Client: The target is a bacterial transcriptional repressor: MAATSAHRVSTGERINADAKPGRLQKALENRRVRLTRQRRAILQVMDSAERHLDAGAILDRAQKIDSRVHRVTVYRTIDLLKRYGLIDELDLLHLRGDQHYYESHGPRDHIHVACLRCGKVREFESSLFEQMKAQIERDCNLKITVTRTEIGGYCESCRK

The starting design is an antibody Fv, numbered sequentially along each chain: VH: EVQLVESGPSLVKPSQTLSLTCSVTGDSITRGNWNWIRKFPGNKLEFMGYIKRFGFTYYKPSLKSRISITRDTSKNQYFLQLNSVTAEDTATYYCARSGIGGSGGGGELHYWGQGTSVTVSS VL: DIQMTQTTSSLSASLGDGITISCRASQDVKDRLNWYQQKPDGTVKLLIYYVVLQASGVPSRFSGSGSGTDYSLTISNLEQEDIATYFCQQDYRRPWTFGGGTKLEIK

Folding the sequences together gives this model.
């Protein structure tokens, strides 16, 4: 299987207070939602950190942008984004149980690859998955409107 | 405003199947998670299971051999069947919606029906 | 299954008082902790979710706190309509589980 993407989890990303508005912030502004300084910090974290953050990680990173961010603000922002359908809450398969992650809707479906021991999650994209969906639509006479694909295993550091 | 109303028999004989209907107005059952919860005499609450978008179900493991949750999207209703009931299944049964918006990830129960009392007795 | 424990099964308090109801989880539930009110007539409503968020229409005198395995619901300025049984619930891992309830009486 030839991987068409070297998709990587962004781990060394710096949070900049002057960063331009991202997709989530623009989506809320288009809906005329008032954005406090604290909420802007949260949205910057979510827009810049890919699609795999739990609420604790969002809080920690947002506090580096604005130290007055509180967990109530994080949960209210997540709640608002879910109500508008701008993010999904994910329940992952592995040892962390049904730990809840938040992901914005993207233009292409992703395959979530998780380590069942340490809980690290990566996204994997492939044109082969798109081809398989096209085959399913042809062979099963159905229009695919949603997919959810999760693969669990053990990463190199968690194998003994 | 989302509203849920339970309906079904108030008395079921042991070994029979308990069948309940939840009628939903104010939103489509094709979105969110649609749950069955019961409260036993003595005020213990038990999550029984749910049906979520696309018809996927989850059942509490201790009930899995006896429980079925289904839906009829054209009537905006979902159903509980509990087989082989005993007196221990005597409870008030609630239907409830969990999650916010179209997301199926949350288990916080934002909307509840009024509850229907079911007694299992000869 | 994650066991949820409310060690106080009933409380009695006066109008205008404040009370705190405790809930302990058998493991860390990562702030996936919710509170419900069941009135004497059997109706149930969500009060607090994600530990700290008030559900729609819930008075500000209801608040939640805690983290890890230890959580609390605080009700200030008790009113007659607060006579109810209060349940905590975790939604971190399925099956979701409830505490045993704490019955509040005002007199």
């Amino acid at each position: 299987m030839a991987a068409t993407s070297a998709h990587r989890v962004s781990t060394g990303e710096r949070i900049n207070a002057d960063a331009k508005p991202g997709r989530l912030q623009k989506a809320l502004e288009n809906r005329r939602v008032r954005l406090t300084r604290q909420r802007r910090a949260i949205l910057q974290v979510m827009d810049s950190a890919e699609r795999h953050l739990d609420a604790g990680a969002i809080l920690d990173r947002a506090q580096k942008i604005d130290s007055r961010v509180h967990r109530v603000t994080v949960y209210r922002t997540i709640d608002l984004l879910k109500r508008y359908g701008l993010i999904d809450e994910l329940d992952l398969l592995h040892l962390r149980g049904d730990q809840h992650y938040y992901e914005s809707h993207g233009p292409r479906d992703h395959i979530h690859v998780a380590c069942l021991r340490c809980g690290k999650v990566r996204e994997f994209e492939s044109s082969l998955f798109e081809q398989m969906k096209a085959q399913i639509e042809r062979d099963c006479n159905l229009k695919i409107t949603v997919t959810r694909t999760e693969i669990g295993g053990y990463c190199e550091s968690c194998r003994k | 405003e989302v509203q849920l109303v339970e309906s079904g028999p108030s008395l079921v004989k042991p070994s029979q199947t308990l069948s309940l209907t939840c009628s939903v107005t104010g939103d489509s059952i094709t979105r969110g998670n649609w749950n069955w919860i019961r409260k036993f005499p003595g005020n213990k609450l038990e999550f029984m299971g749910y049906i979520k978008r696309f018809g996927f179900t989850y059942y509490k493991p201790s009930l899995k051999s006896r429980i079925s949750i289904t839906r009829d999207t054209s009537k905006n209703q979902y159903f509980l069947q509990l087989n082989s009931v005993t007196a221990e299944d005597t409870a008030t049964y609630y239907c409830a919606r969990s999650g916010i918006g179209g997301s199926g990830g949350g288990g916080e129960l934002h909307y509840w029906g009024q509850g229907t009392s079911v007694t299992v007795s000869s | 299954d994650i066991q949820m424990t409310q060690t106080t099964s009933s409380l009695s308090a006066s109008l205008g008082d404040g009370i705190t109801i405790s809930c302990r989880a058998s493991q860390d539930v990562k702030d996936r902790l919710n509170w419900y009110q069941q009135k004497p007539d059997g109706t149930v409503k969500l009060l607090i979710y994600y530990v700290v968020l008030q559900a729609s229409g819930v008075p500000s005198r209801f608040s939640g706190s805690g983290s890890g395995t230890d959580y609390s619901l605080t009700i200030s300025n008790l009113e007659q309509e607060d006579i109810a049984t209060y349940f905590c619930q975790q939604d971190y891992r399925r099956p979701w589980t409830f505490g045993g309830g704490t019955k509040l009486e005002i007199k």

How does it sit?

Consultant: Every structure and outcome here is computed, and none has been confirmed by experiment. The light chain makes most of the contacts. Light-chain Y49, Y50, V52 and L53 lie along the target helix carrying V72, Y75, R76, D79 and K82. Light-chain D31 forms a salt bridge with target R71, and light-chain R32 with target E89. Heavy-chain I100 rests against target K82 and R83, while the light chain's CDR-L3 meets the target loop from G97 to H100.

Client: How would heavy-chain E to R at position 108, with light-chain Y to G at position 50 and L to D at position 53, change engagement?

Consultant: It greatly weakens predicted engagement. Light-chain Y50 and L53 originally cover target Y75 and reach K82 and R76 respectively, while heavy-chain E108 only grazes K82. The variant has no reliable pose. Stripping the cover from Y75 is a plausible cause, but the swaps cannot be separated.

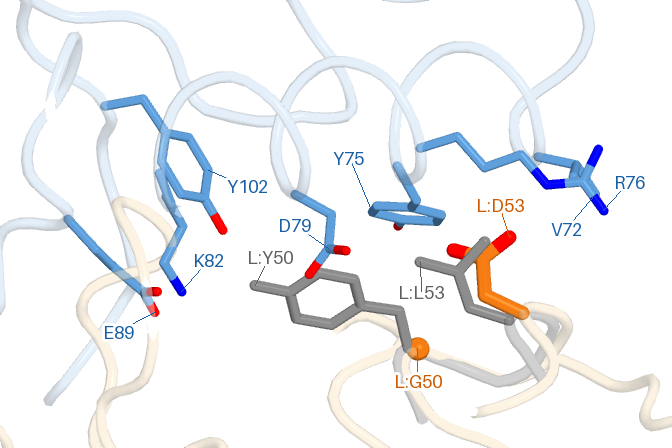
Light-chain L to D at position 53 and Y to G at position 50 are overlaid on the earlier pose, with old side chains gray, new ones orange and target residues, including Y75, R76 and K82, blue. The close-ups each come from a single predicted structure, whose polar contacts are dashed; the text counts only contacts that most of the models share.

Client: Does heavy-chain G to P at position 105 bind less well than the incumbent, our best design so far?

Consultant: No, it is predicted to bind about as well. Glycine's backbone hydrogen bond to target H100 gives way to proline packing against target E89, L90, D91 and H100, perhaps an even trade. The starting design stays.

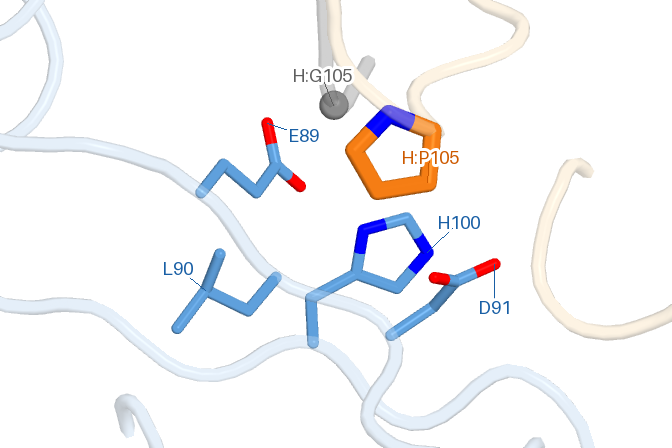
Heavy-chain G to P at position 105 is shown with target E89, L90, D91 and H100.

Client: Does heavy-chain G to E at position 101, with light-chain V to D at position 51 and Y to S at position 92, improve binding?

Consultant: No, the prediction is roughly neutral. Light-chain D51 gains a salt bridge with target R71, and light-chain S92 trades packing on target Q99 for a hydrogen bond to the D98 backbone. Heavy-chain 101 still only brushes target K82. The new polar contacts bring no net benefit, and the swaps are dropped.

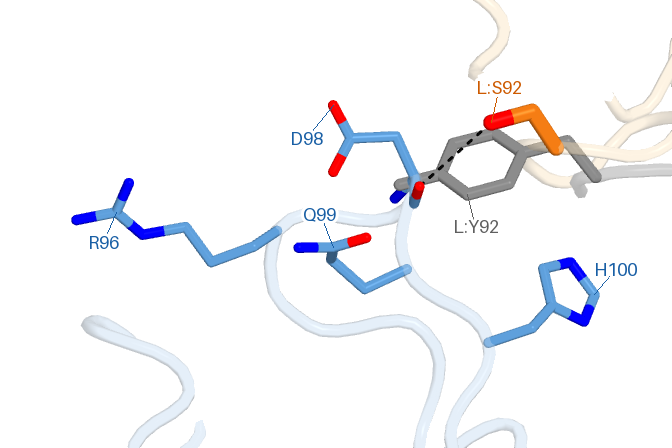
Light-chain Y to S at position 92 is shown with target D98, Q99 and H100.

Client: How would heavy-chain I to F at position 100 and light-chain Y to F at position 92 change engagement?

Consultant: Predicted engagement is essentially unchanged, so neither is kept. Heavy-chain F100 retains packing against target R83 but not K82. Light-chain F92 shifts from target Q99 to D98, and its backbone hydrogen-bonds to target H100.

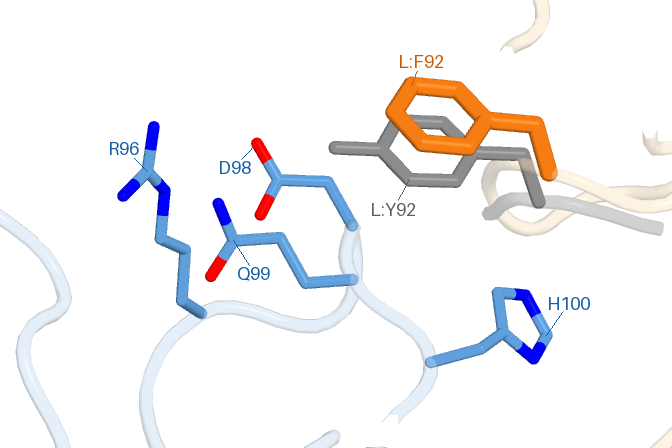
Light-chain Y to F at position 92 appears beside target D98, Q99 and H100.

Client: Does the design with heavy-chain G to Q at position 101 and light-chain Y to N at position 49 bind less well?

Consultant: Yes, far less well in the prediction, with no dependable pose. Light-chain Y49, a framework residue, both packs against and hydrogen-bonds to target D79, and asparagine may be too short to do so. Heavy-chain G101 scarcely meets target K82, though its swap could contribute.

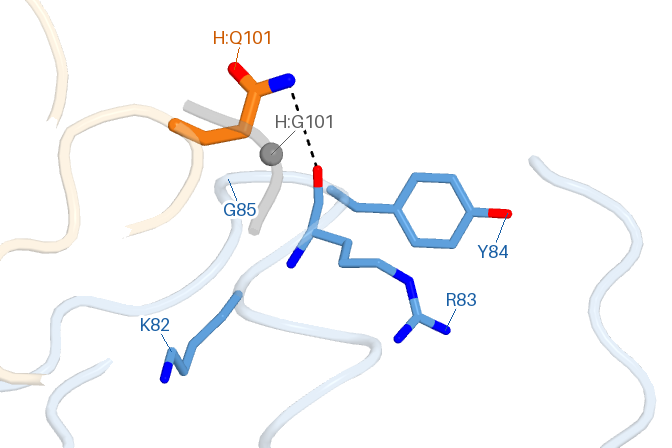
Heavy-chain G to Q at position 101 appears beside target K82, R83 and Y84.

Client: Does heavy-chain G to Y at position 104, with light-chain Y to H at position 49 and R to H at position 94, improve binding?

Consultant: No, it makes predicted binding much worse, and the variant's placement is uncertain. Beforehand, heavy-chain G104 only skims target D91 and light-chain R94 has no stable contact. Suspicion again falls on losing light-chain Y49 against target D79, although that swap is not isolated.

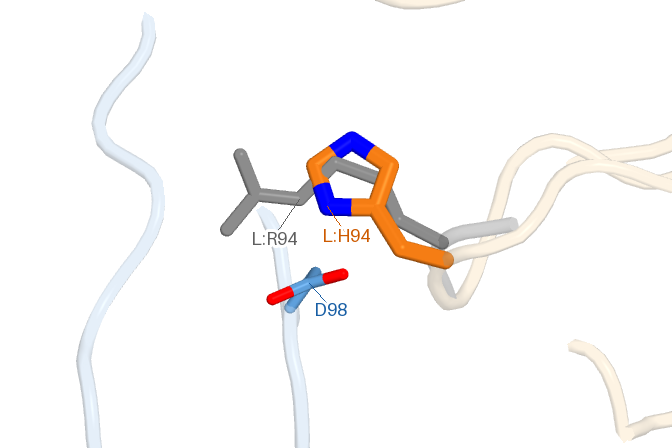
Light-chain R to H at position 94 is overlaid on the earlier pose near target D98.

Client: How would heavy-chain I to G at position 100 and G to S at position 101, with light-chain Y to L at position 92, change engagement?

Consultant: They weaken modelled engagement, leaving no trustworthy pose. Glycine removes the heavy-chain side chain lying against target K82 and R83, which may matter, but the light-chain tyrosine against target Q99 goes too.

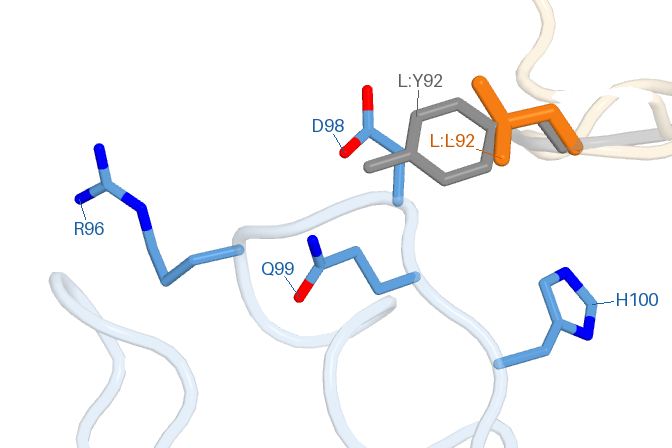
Light-chain Y to L at position 92 is drawn with target D98, Q99 and H100.

Client: Does heavy-chain H to N at position 110 bind less well than the incumbent?

Consultant: Yes, it is predicted to bind far less well. Heavy-chain H110 hardly touches target R83 and the variant cannot be placed reliably, so contacts do not explain this. The histidine might support the shape of CDR-H3.

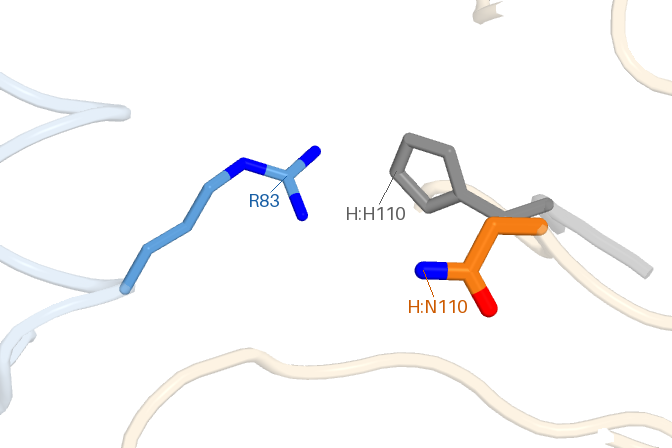
Heavy-chain H to N at position 110 is drawn with target R83.

Client: Does light-chain Y to H at position 50 improve binding?

Consultant: Yes, predicted binding improves, and this becomes the incumbent. Histidine keeps the packing against target Y75 while giving up tyrosine's hydrogen bond to target K82. That bond seems dispensable. A smaller ring may fit better, though the contacts alone do not explain the gain.

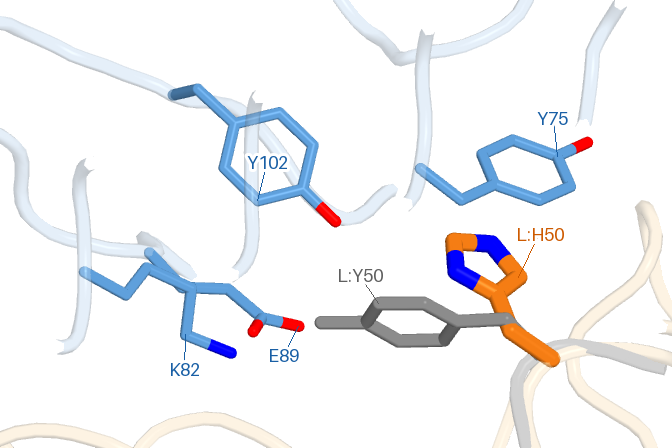
Light-chain Y to H at position 50 is shown with target Y75, K82, E89 and Y102.

Client: How would light-chain R to E at position 32 change engagement?

Consultant: It sharply weakens predicted engagement. The arginine forms a salt bridge with target E89, lies against H100 and hydrogen-bonds to Y102. No convincing pose emerges for glutamate, which probably puts one negative charge against another.

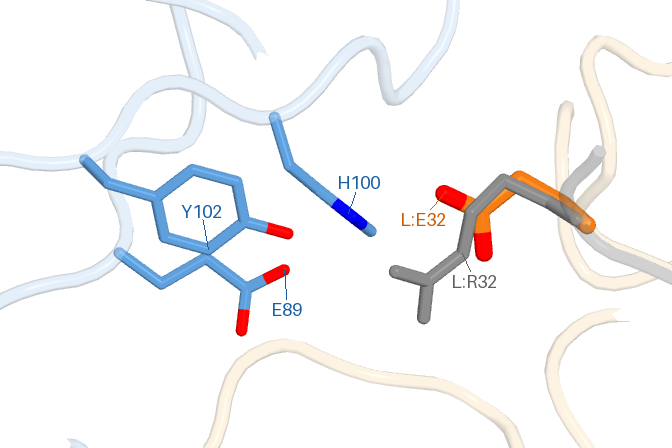
Light-chain R to E at position 32 is shown with target E89, H100 and Y102.

Client: Does heavy-chain G to E at position 104 bind less well than the incumbent?

Consultant: No, about as well by prediction. Where glycine has no consistent contact, glutamate forms a salt bridge with target R148. Heavy-chain S103 meanwhile loses its packing against target D88, possibly offsetting that. The incumbent stays.

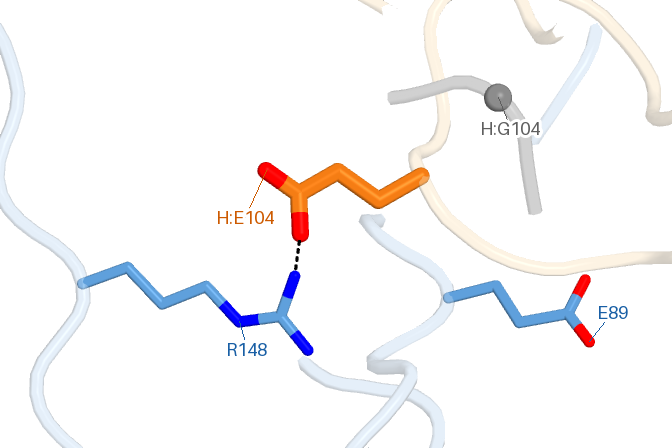
Heavy-chain G to E at position 104 appears beside target E89 and R148.

Client: Does light-chain H to E at position 50 improve binding?

Consultant: No, computed binding is much worse, with no settled pose. Tyrosine and histidine both lay a ring against target Y75. Glutamate offers a charge and no ring, which suggests that this site prefers aromatic packing.

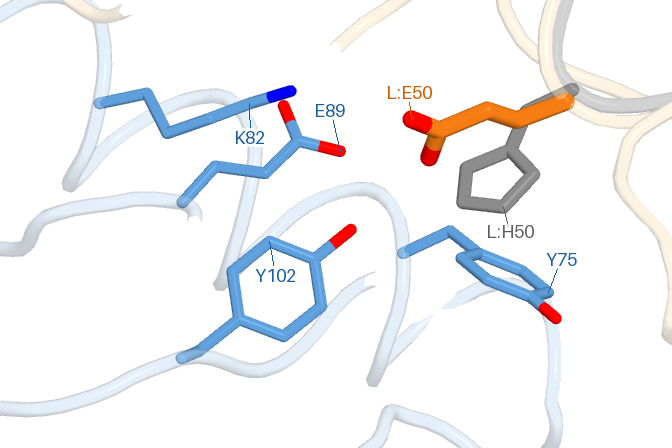
Light-chain H to E at position 50 appears beside target Y75, K82, E89 and Y102.

Client: How would heavy-chain I to V at position 100 and light-chain Y to N at position 92 change engagement?

Consultant: They strengthen predicted engagement, and both join light-chain H50 in the incumbent. Valine preserves the packing against target K82 and R83, whose long side chains offer nonpolar surface. Light-chain 92 exchanges a hydrogen bond to the target G97 backbone for one between its own backbone and target H100. The heavy-chain G105 backbone also bonds to target K82, although heavy-chain E108 now sits near the like-charged target D79. Neither swap can take sole credit.

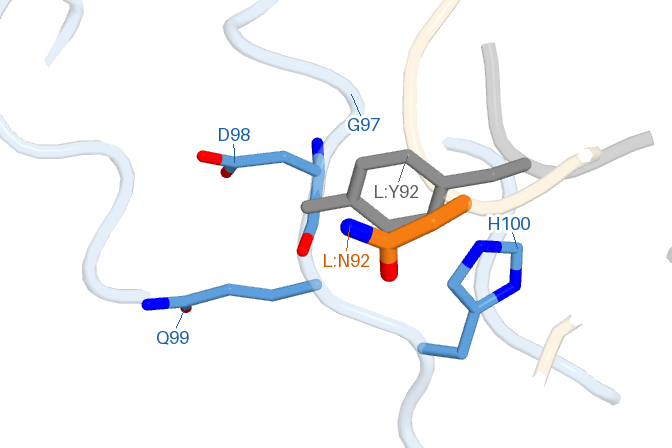
Light-chain Y to N at position 92 is drawn with target G97, D98, Q99 and H100.

Client: Does light-chain R to H at position 32 bind less well than the incumbent?

Consultant: Yes, it is expected to bind less well. Histidine still lies against target H100 but loses the salt bridge to E89 and the hydrogen bond to Y102. The backbone bonds from heavy-chain G105 and light-chain N92 also go, though heavy-chain E108 now pairs with target K82. Arginine's reach and charge both appear useful.

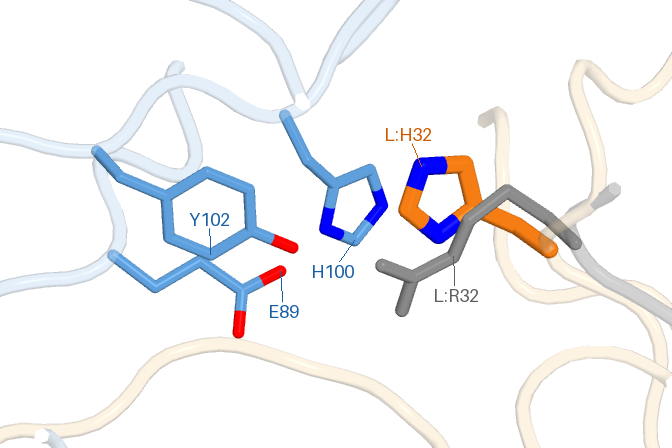
Light-chain R to H at position 32 is drawn with target E89, H100 and Y102.

Client: Do heavy-chain Y to F at position 50, K to N at position 52 and G to E at position 104 improve binding?

Consultant: Yes, modelled binding improves, and all three are carried forward. None of these positions has a steady contact beforehand. Now heavy-chain F50 packs against the hydrophobic target L93, heavy-chain N52 grazes it, and heavy-chain E104 pairs with target R148. Heavy-chain R53 gains a salt bridge with target D88, and the heavy-chain G105 and G106 backbones bond to target E89, while backbone bonds to target K82 and H100 are lost. The glutamate alone is neutral in an earlier design, so the gain probably depends on its companions or the changed background.

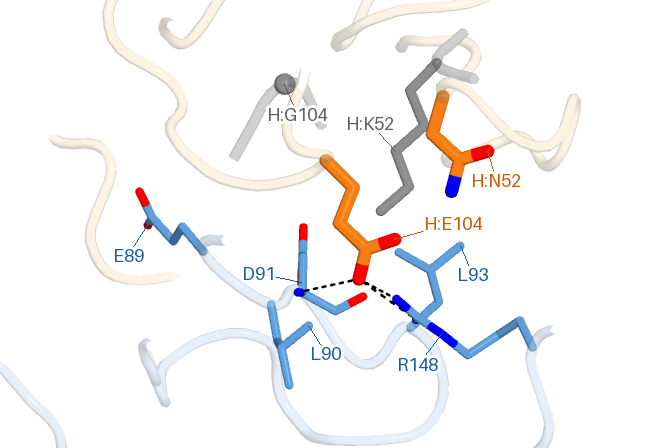
Heavy-chain G to E at position 104 and K to N at position 52 are shown with target E89, L93 and R148.

Client: How would light-chain V to A at position 51 and R to F at position 94 change engagement?

Consultant: They leave predicted engagement about the same and are not kept. In this incumbent, light-chain R94 forms a salt bridge with target D91, bonds to the L93 and L95 backbones and packs against L93. Phenylalanine keeps only the packing, but heavy-chain Y58 gains contact with target L93 and H94, perhaps compensating. Alanine loses just a glancing contact with target R71.

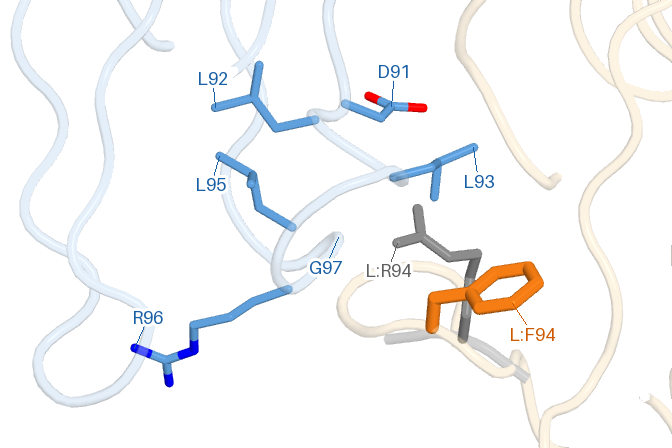
Light-chain R to F at position 94 is shown with target D91, L93 and L95.

Client: Does the design with light-chain Q to L at position 54 and R to F at position 94 bind less well?

Consultant: No, it is predicted to bind about as well, and the incumbent stays. Neither residue at light-chain 54 holds a target contact. Phenylalanine again gives up arginine's polar bonds while heavy-chain Y58 meets target L93 and H94, suggesting that this loop accepts either polar bonding or aromatic packing.

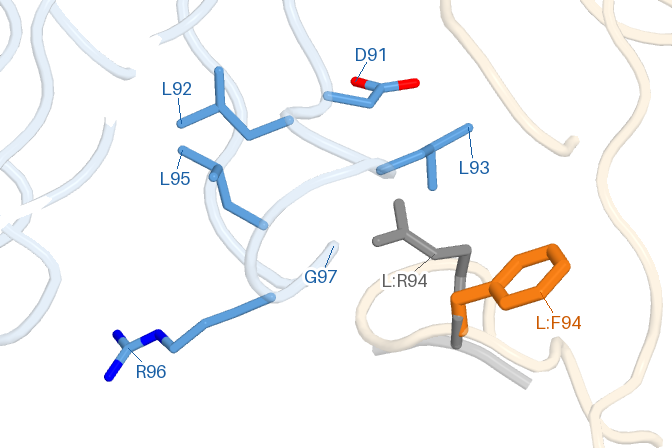
Light-chain R to F at position 94 appears beside target D91, L93 and L95.

Client: Which design is best overall?

Consultant: It carries heavy-chain F50, N52, V100 and E104 with light-chain H50 and N92. Its predicted binding is far better than the starting design's, with moderate confidence in the interface. Its sequence is: VH: EVQLVESGPSLVKPSQTLSLTCSVTGDSITRGNWNWIRKFPGNKLEFMGFINRFGFTYYKPSLKSRISITRDTSKNQYFLQLNSVTAEDTATYYCARSGVGGSEGGGELHYWGQGTSVTVSS VL: DIQMTQTTSSLSASLGDGITISCRASQDVKDRLNWYQQKPDGTVKLLIYHVVLQASGVPSRFSGSGSGTDYSLTISNLEQEDIATYFCQQDNRRPWTFGGGTKLEIK

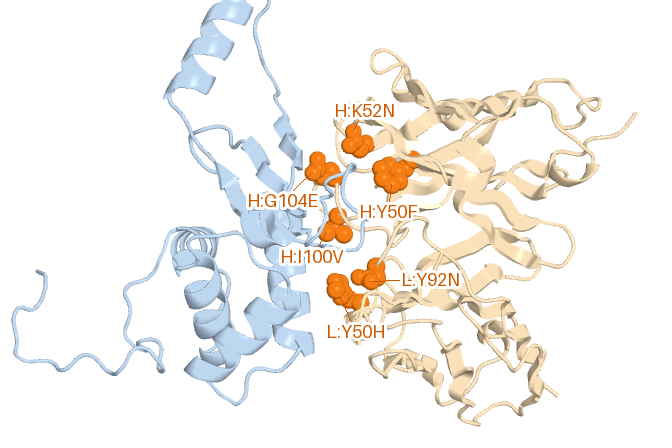
The whole final complex shows the target in pale blue, the binder in pale orange and side chains that differ from the start as orange spheres.

Client: What does this target want from a binder?

Consultant: Along the target helix, the predictions favor a ring at light-chain 50 against target Y75, with histidine ahead of tyrosine, and probably tyrosine at light-chain 49 against target D79. Nonpolar light-chain V52 and L53 and the pairing of light-chain D31 with target R71 persist, though none is tested alone. Light-chain 32 wants arginine to reach target E89, H100 and Y102.

From combined swaps, the predictions also favor a compact hydrophobic residue at heavy-chain 100 against target K82 and R83, asparagine at light-chain 92, heavy-chain F50 and N52 beside target L93, and an acid at heavy-chain 104 facing target R148.

They argue against acids at light-chain 32 or 50, stripping the side chains that cover the helix, and assuming that a residue with little contact, such as heavy-chain H110, is free to change. A new salt bridge alone is no assurance of better predicted binding.